Researcher: A methionine sits among alanines at the end of a helix in this site on the target, the ribonuclease VapC from Actinomycetota.

The target sequence is: MIALAASVLIAALDVRDAHHAAAAALPETHADRPFVIGPVNRAEILISPTRAGQLEEFVGALTAMGVVEPSFPADASMRLAELRVATGQRIPDCCVLLTAQQSGAAVASFDGRLRSAARDLGLAVLPDDEDPGVEV

The starting minibinder, 92 residues long, is: MKKFYAVFYRDEKGKLKVALAEAENVEEVLKLFPNAEEVVELPSKETMRRIAWAFVSEFGLIFDQINGAYVAKATEEEWEKYKEIVKEILSQ

Computed backbone of the complex, before any changes:
Amino acid sequence: MIALAASVLIAALDVRDAHHAAAAALPETHADRPFVIGPVNRAEILISPTRAGQLEEFVGALTAMGVVEPSFPADASMRLAELRVATGQRIPDCCVLLTAQQSGAAVASFDGRLRSAARDLGLAVLPDDEDPGVEV
Amino acid sequence: MKKFYAVFYRDEKGKLKVALAEAENVEEVLKLFPNAEEVVELPSKETMRRIAWAFVSEFGLIFDQINGAYVAKATEEEWEKYKEIVKEILSQ
């Protein structure tokens, strides 16, 4: 499984994004792995289509892309607080980390701080290569 | 038992459509999409997912669900590009 940061899906959907090619290539290099996105991170992506009156169609696109939204665990609030303290990441990025832990997934992100936090927790990160845009 | 298809058709108003569908066979696809101009069998669900991802990421496609399939409208130029994407992915 691959847990997606919201910015990865945004990059895949925007040809002008510096990471567009890398984000759009994820399903080609990981065709056999399900994509997951946590409820908070999916909500971030759904704001624009909701504003445009296209929510149902956009949800259909995510489903066709094989992007699944697993539920948070019953103790999500406590685990997010622990992740926040342990990693210093903002709550939306802690949601990515929690989703990855719950799903046994690698973290997909171009953000160097989130990638480092994921590695410190023993989670794999994607892309595997150090992206020149990724800060250590 | 289910198979996976990309279907290129014109609706009753003449608008170009592309569908990603699961069906038992091509006969069932043609019942769902009787105006199909091209039906491409896909080797797996993973291939259909790669095609959906490519459609959305390249062109910002948005799918409606119609007859249990994911259906998007297309311009003439987009419709030909979608066919090229399917062909390219199948050649890999």

How are its variants compared?

Modeller: All structures and effects here are computed from a prediction of the interface, not measured. Each candidate carries substitutions in the binder and is compared with its parent, the best design up to that point.

Researcher: Take tryptophan 53 to leucine with tyrosine 70 to asparagine. Trp53, on the binder's second helix, lies against target Ala12, Ala24, Pro27, Phe35 and Met65 and hydrogen-bonds to the Ala24 backbone. Tyr70, on the fifth strand, covers target Thr63 and Ala64.

Modeller: The pair is predicted to weaken binding, and the binder has no reliable placement. Losing two aromatic surfaces probably costs packing, though their shares cannot be separated.

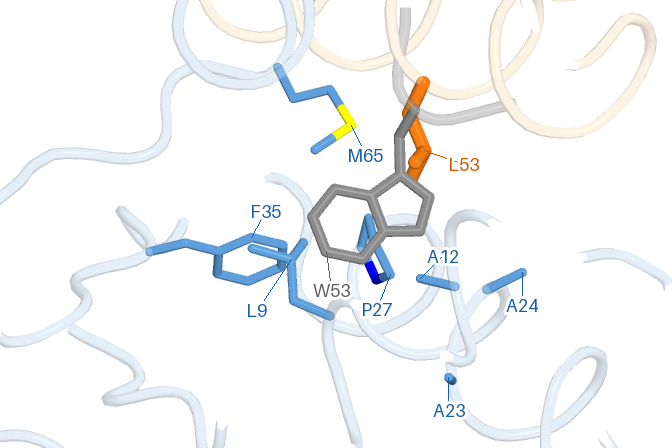
Tryptophan 53 to leucine, with the old side chain gray, the new one orange, and target residues including Pro27, Phe35 and Met65 blue. Each close-up shows one of several predicted models, with close polar atoms joined by dashes; some don't hold up in repeat predictions, and the text doesn't count them.

Researcher: What about arginine 49 to leucine? This second-helix arginine hydrogen-bonds to the backbone of target His30, Ala31 and Arg33, and rests against Phe35, Met65 and Gly66.

Modeller: The modelled interaction gets weaker, leaving the new contacts uncertain. A leucine side chain is shorter and cannot donate hydrogen bonds, so it may fail to engage those target loops.

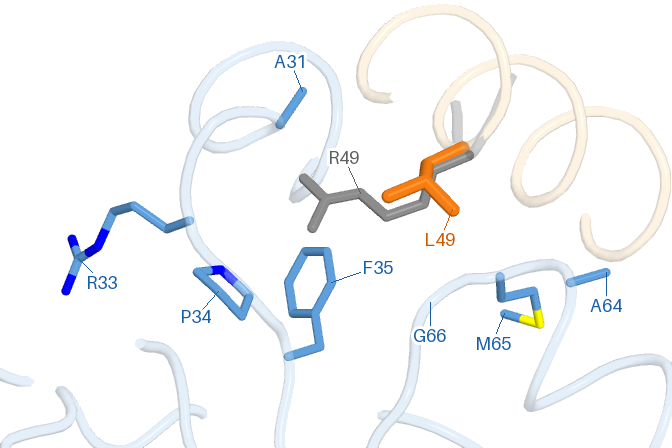
Arginine 49 to leucine, beside target Ala31, Arg33, Phe35 and Met65.

Researcher: And valine 56 to tyrosine with phenylalanine 63 to serine? Val56, on the same helix, touches target Leu13 and Met65. Phe63, in a loop, meets target Ala61 and Ala64 and shares a backbone-to-backbone hydrogen bond with Glu57.

Modeller: Predicted binding weakens, and no dependable arrangement emerges. Tyrosine might crowd the target, serine might leave its alanines uncovered, or both.

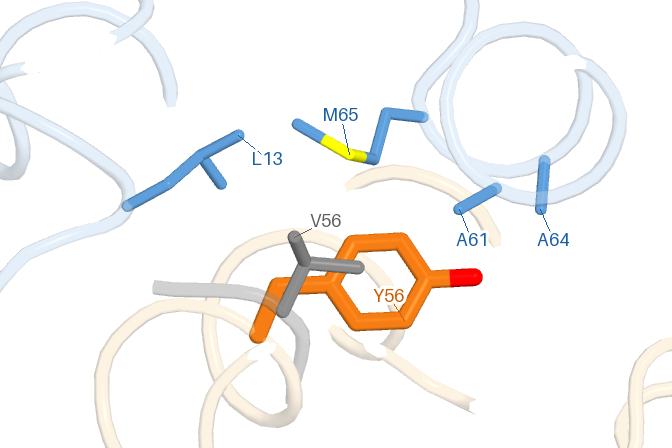
Valine 56 to tyrosine, near target Leu13, Ala61, Ala64 and Met65.

Researcher: Suppose only the loop residue over those alanines changes, phenylalanine 63 to lysine.

Modeller: That is also expected to weaken binding. Where the binder would sit is unclear, but a flexible, charged side chain seems a poor partner for alanine methyl groups.

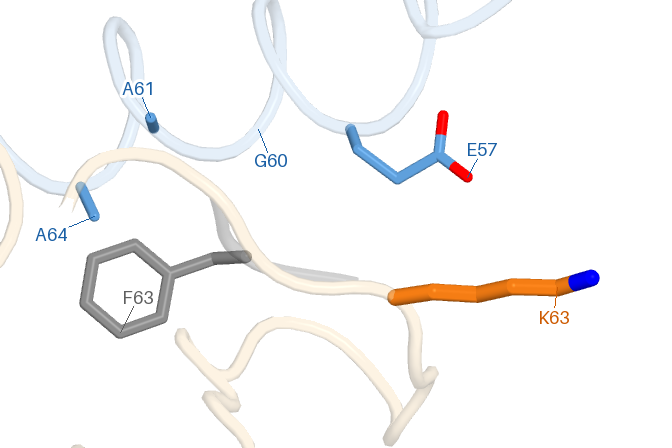
Phenylalanine 63 to lysine, laid onto the parent's pose by target Glu57, Gly60, Ala61 and Ala64.

Researcher: Binder Ser57, on the second helix, only grazes target Ala12, Val15, His20 and Ala24. What does serine 57 to phenylalanine do?

Modeller: It makes the modelled interaction weaker, with no trustworthy geometry for the complex. Light contact need not mean spare room, and the ring may be too large. The starting design remains the parent.

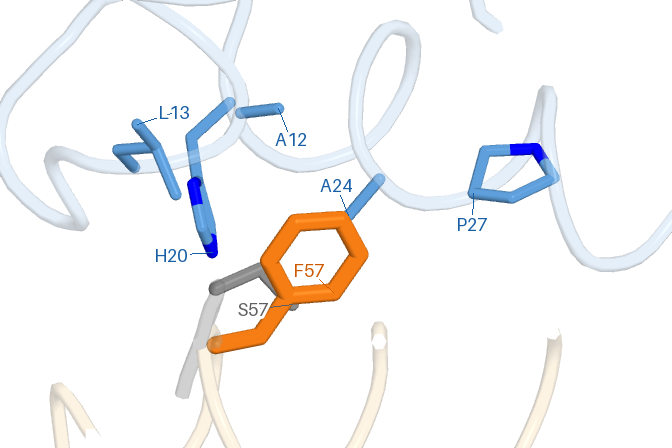
Serine 57 to phenylalanine, with target Ala12, Leu13, His20 and Ala24.

Researcher: How does tyrosine 70 to phenylalanine fare, over target Thr63 and Ala64?

Modeller: The modelled interaction gets stronger, and this candidate becomes the parent. The ring keeps both contacts, while binder Ile62 gains one with target Phe58. Only a hydroxyl is removed, which suggests this patch prefers a wholly nonpolar ring.

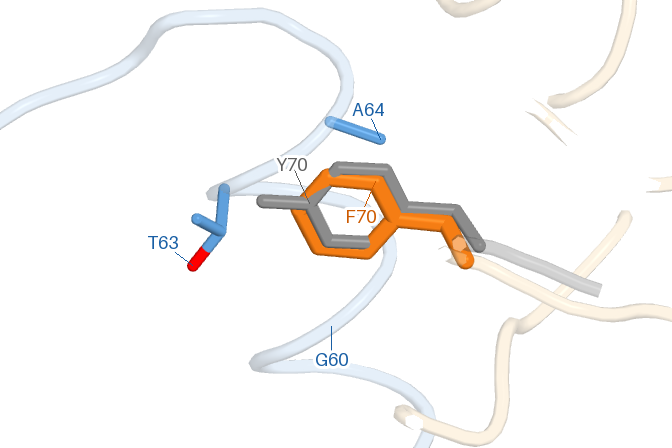
Tyrosine 70 to phenylalanine, facing target Gly60, Thr63 and Ala64.

Researcher: That loop isoleucine now touches target Gln54, Glu57 and Phe58. What about isoleucine 62 to leucine?

Modeller: It is predicted to strengthen binding, so Leu62 joins Phe70 in the parent. Leucine has the same three partners, and binder Arg50 picks up target Ala31. Branching farther from the backbone may give a better fit, though the contacts alone do not explain the gain.

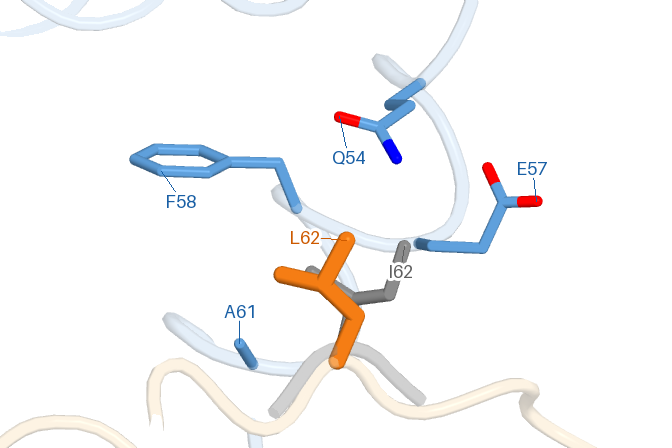
Isoleucine 62 to leucine, beside target Gln54, Glu57 and Phe58.

Researcher: Consider leucine 62 to valine, at that same patch, with aspartate 64 to leucine. Binder Asp64, on the fourth strand, holds a negative charge near target Glu57.

Modeller: Together they weaken the modelled interaction. Leu64 replaces the like charge with packing against Glu57, but Val62 no longer reaches target Gln54, and binder Phe63 and Gln65 lose target Gly60. Valine's shorter reach could outweigh any electrostatic relief, although neither substitution is isolated.

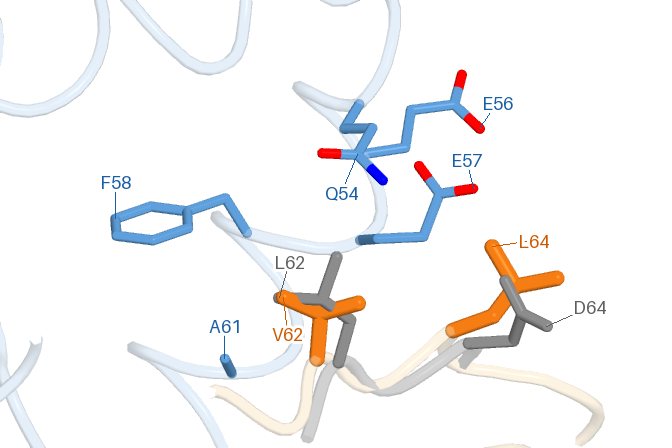
Leucine 62 to valine and aspartate 64 to leucine, with target Gln54, Glu57 and Phe58.

Researcher: What happens with phenylalanine 70 to methionine, replacing the ring on target Thr63 and Ala64?

Modeller: Binding is predicted to weaken. Methionine touches target Gly60 and Ala64 but gives up Thr63, and binder Gln65 loses Gly60. A flexible chain probably covers this helix face less well than a flat ring.

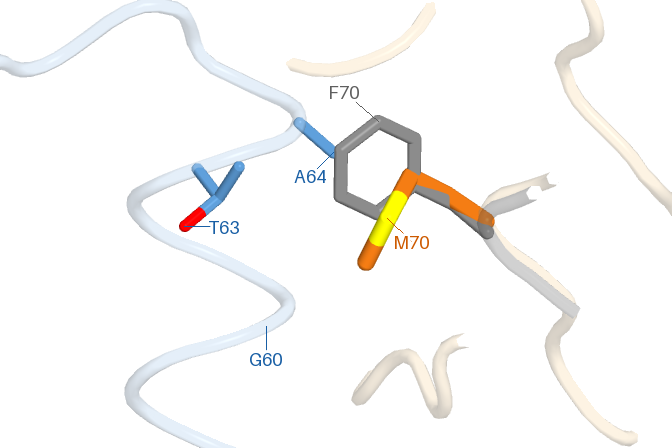
Phenylalanine 70 to methionine, near target Gly60, Thr63 and Ala64.

Researcher: On the second helix, Arg50 leans on target Ala31. How about arginine 50 to proline?

Modeller: The modelled interaction gets much weaker, and the binder cannot be placed with confidence. Proline lacks the backbone hydrogen that helical bonding needs, so it likely distorts the helix bearing Arg49 and Trp53.

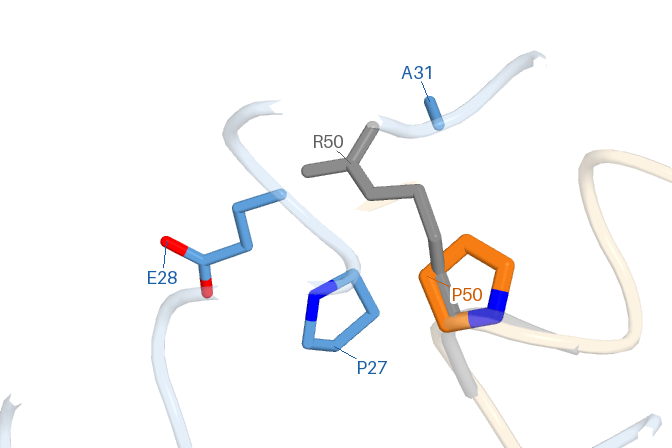
Arginine 50 to proline, opposite target Pro27, Glu28 and Ala31.

Researcher: And aspartate 64 to glutamine, changing the charge next to target Glu57?

Modeller: Predicted binding is essentially unchanged, and the parent keeps Asp64. Glutamine only brushes Glu57. The neighbouring negative charges apparently cost little, perhaps because water screens them.

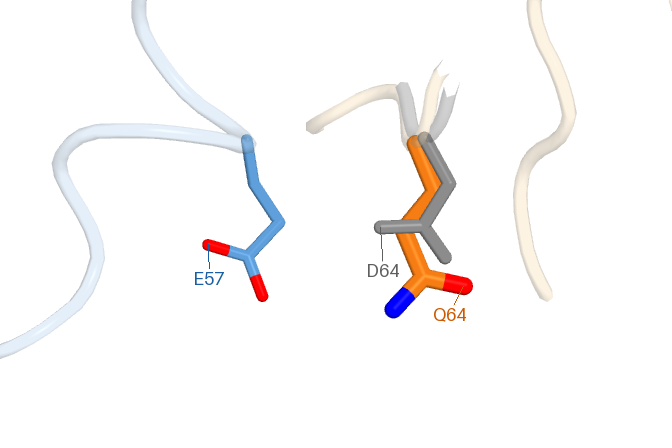
Aspartate 64 to glutamine, next to target Glu57.

Researcher: What does phenylalanine 63 to serine do by itself? In this parent, Phe63 covers target Gly60, Ala61 and Ala64 and has its backbone bond to Glu57.

Modeller: It is predicted to weaken binding greatly, with no credible placement on the target. Glycine and alanine leave a helix surface open for a large side chain to lie on. Serine could still offer the backbone bond, so the missing ring is the likely cause.

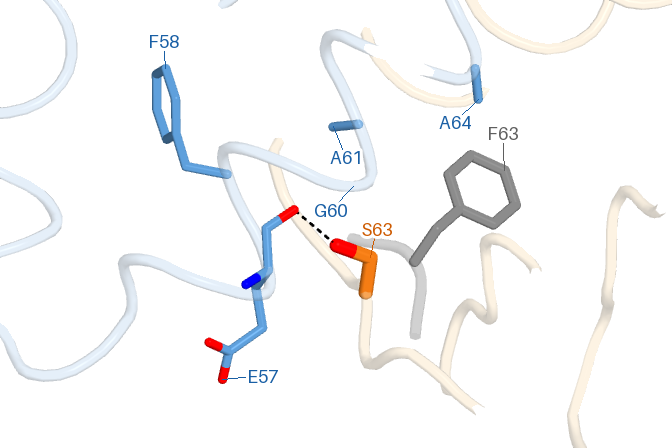
Phenylalanine 63 to serine, with target Glu57, Gly60, Ala61 and Ala64.

Researcher: Take phenylalanine 70 to arginine, again over target Thr63 and Ala64.

Modeller: The result is a far weaker modelled interaction. Arginine keeps both contacts, while binder Gln65 loses target Gly60, a small change for so large an effect. Holding a charged group against a mostly nonpolar patch may be the real cost.

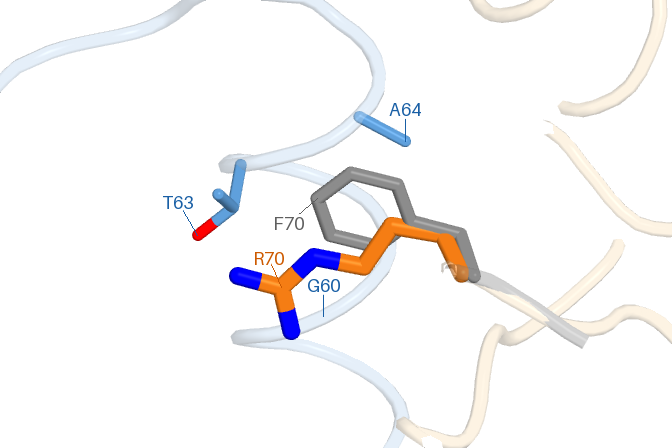
Phenylalanine 70 to arginine, beside target Gly60, Thr63 and Ala64.

Researcher: And phenylalanine 70 to serine, facing the same two target residues?

Modeller: The modelled interaction gets weaker. Serine scarcely reaches target Gly60 and Ala64. Binder Gln65 gains a hydrogen bond to the Gly60 backbone, while Trp53 loses target Leu9. The drop is smaller than with arginine, suggesting that leaving this patch bare costs less than covering it with a charge.

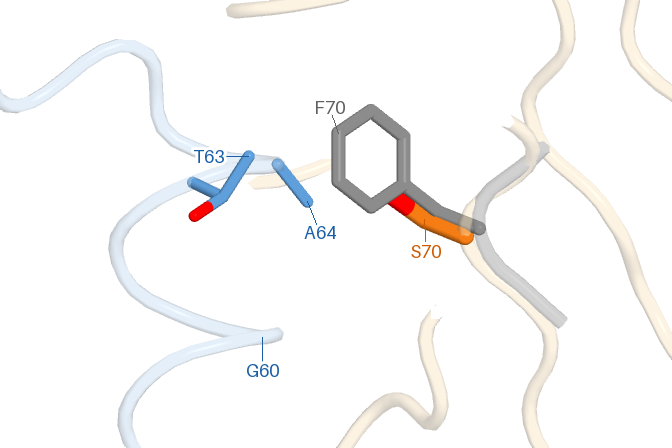
Phenylalanine 70 to serine, opposite target Gly60, Thr63 and Ala64.

Researcher: What of glutamate 46 to histidine with serine 57 to asparagine, both on the second helix? Glu46 rests on target Ala31, and Ser57 skims target Ala12, Val15, His20 and Ala24.

Modeller: This candidate is predicted to weaken binding sharply. His46 keeps Ala31, hydrogen-bonds to its backbone and touches target Asp32, and binder Arg50 gains a salt bridge to target Glu28. Asn57 makes only glancing contact with target Ala12, Leu13, Val15 and His20, and binder Gln65 loses Gly60. These contacts do not account for the drop. An unpaired amide near nonpolar residues is one possibility, but either substitution could be responsible.

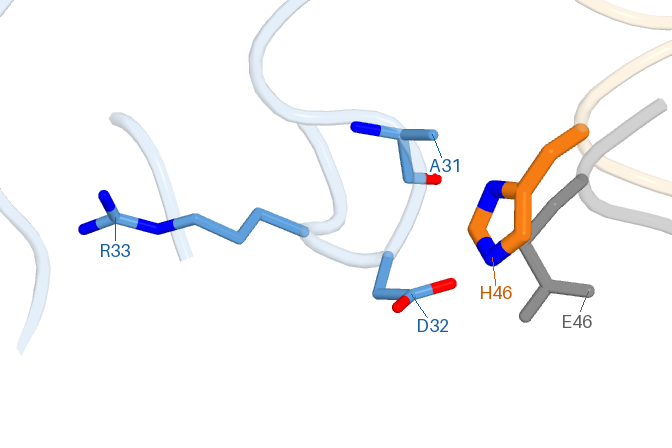
Glutamate 46 to histidine, by target Ala31, Asp32 and Arg33.

Researcher: How does leucine 62 to asparagine turn out, where leucine meets target Gln54, Glu57 and Phe58?

Modeller: Predicted binding becomes much weaker. Asparagine retains only Glu57, and binder Arg50 loses target Ala31. Since asparagine branches much as leucine does, the position seems to need nonpolar bulk against Phe58.

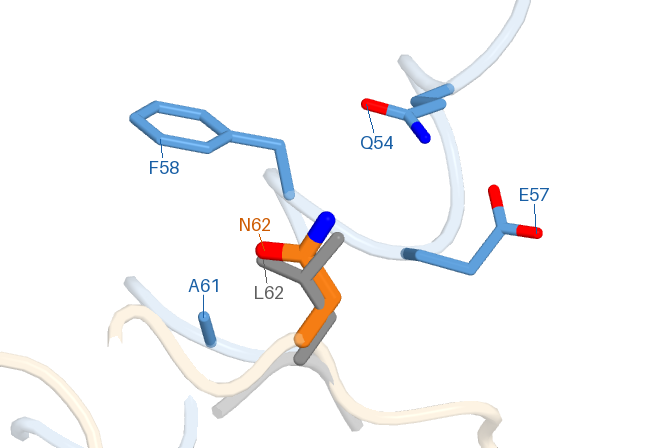
Leucine 62 to asparagine, near target Gln54, Glu57 and Phe58.

Researcher: Consider glutamate 46 to alanine with serine 57 to threonine. Again, Glu46 touches target Ala31, and Ser57 sits loosely by target Ala12, Val15, His20 and Ala24.

Modeller: The modelled interaction gets stronger, and both substitutions pass into the parent. Ala46 still meets Ala31, and Thr57 settles against Ala12 and Ala24, although binder Trp53 and Val56 lose target Leu9 and Leu13, respectively. Threonine's extra methyl may fill a small gap, and removing glutamate may help near target Asp32. Neither can be credited alone.

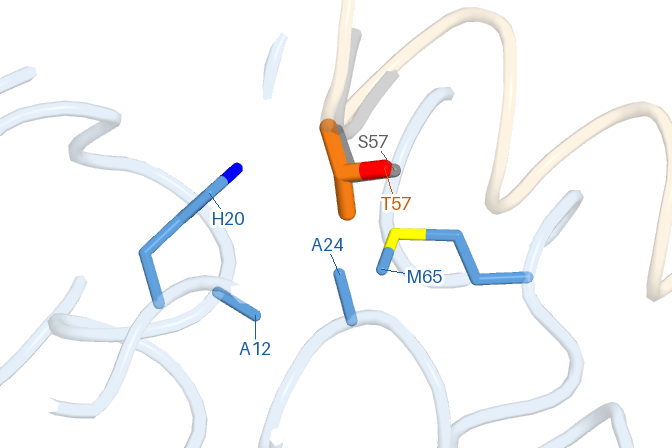
Serine 57 to threonine, with target Ala12, His20, Ala24 and Met65.

Researcher: Binder Ala52, on the second helix, lies against target Ala64 and Met65. What does alanine 52 to glycine do?

Modeller: It is expected to weaken binding by a wide margin. Glycine hardly reaches either residue, binder Ala46 loses target Ala31, and Trp53 moves its hydrogen bond from the backbone of target Met65 to that of Ala24. The lost methyl probably both fills space and steadies the helix.

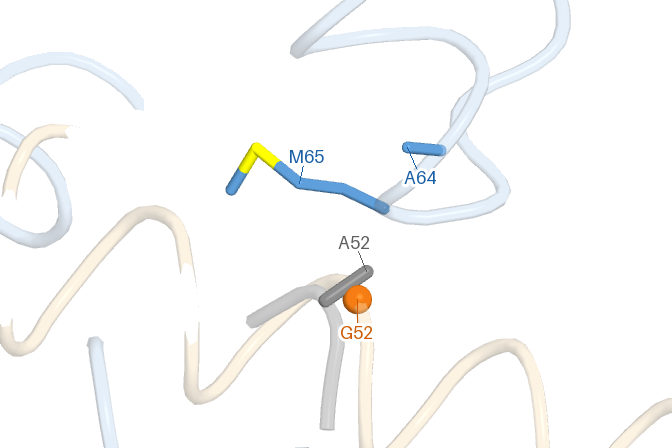
Alanine 52 to glycine, facing target Ala64 and Met65.

Researcher: And tryptophan 53 to phenylalanine? Here Trp53 contacts target Ala24, Pro27, Phe35 and Met65, with a hydrogen bond to the Met65 backbone.

Modeller: The modelled interaction gets far weaker. Phenylalanine touches all four and adds target Ala12, but the hydrogen bond is gone, and binder Thr57 loses Ala24. The pocket appears to favor tryptophan's broader ring, its hydrogen-bond donor, or both.

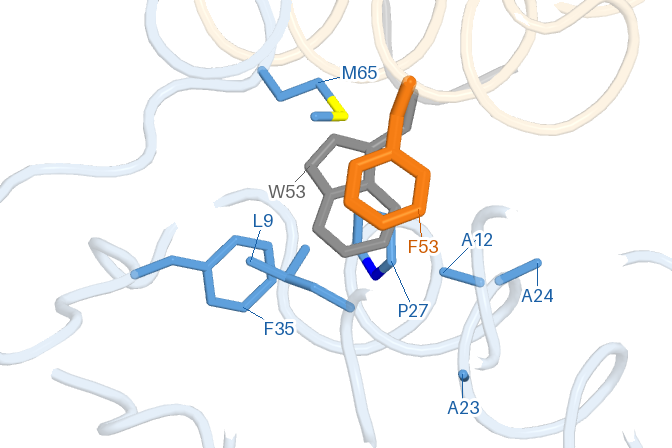
Tryptophan 53 to phenylalanine, among target Ala12, Ala24, Pro27, Phe35 and Met65.

Researcher: Which candidate ranks highest overall?

Modeller: The one combining glutamate 46 to alanine, serine 57 to threonine, isoleucine 62 to leucine and tyrosine 70 to phenylalanine. Its interface is confidently predicted, and its modelled interaction is far stronger than the starting design's.

Its sequence is: MKKFYAVFYRDEKGKLKVALAEAENVEEVLKLFPNAEEVVELPSKATMRRIAWAFVTEFGLLFDQINGAFVAKATEEEWEKYKEIVKEILSQ

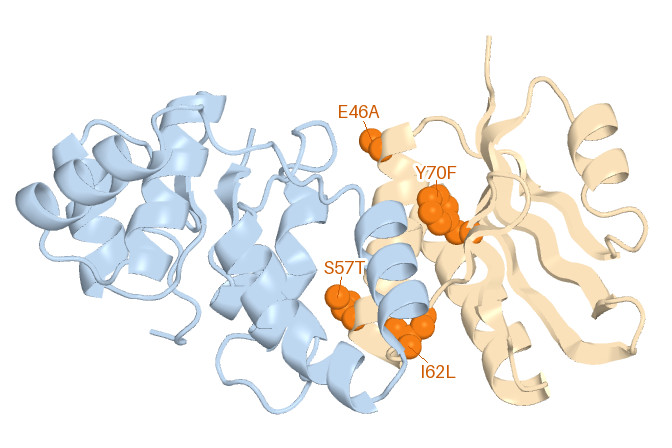
The whole final complex, with the target pale blue, the binder pale orange and side chains that differ from the start as orange spheres.

Researcher: What does this target want from a binder?

Modeller: The predictions favor an intact helix packed closely against target Met65. On that helix they favor tryptophan at 53 for the pocket by target Pro27 and Phe35, alanine at 52, and arginine over leucine at 49. Val56 adds nonpolar contact, and alanine at 46 with threonine at 57 is favored as a pair.

Along the target helix from Gln54 to Ala64, they favor nonpolar cover: leucine at binder position 62 and phenylalanines at 63 and 70. Removing the charge at binder position 64 makes little predicted difference.

They disfavor proline at 50, glycine at 52, a smaller ring at 53, a bulky ring at 57, and polar or charged replacements at 62, 63 and 70. On this alanine-rich surface, well-fitted nonpolar side chains appear to count for more than added polar contacts.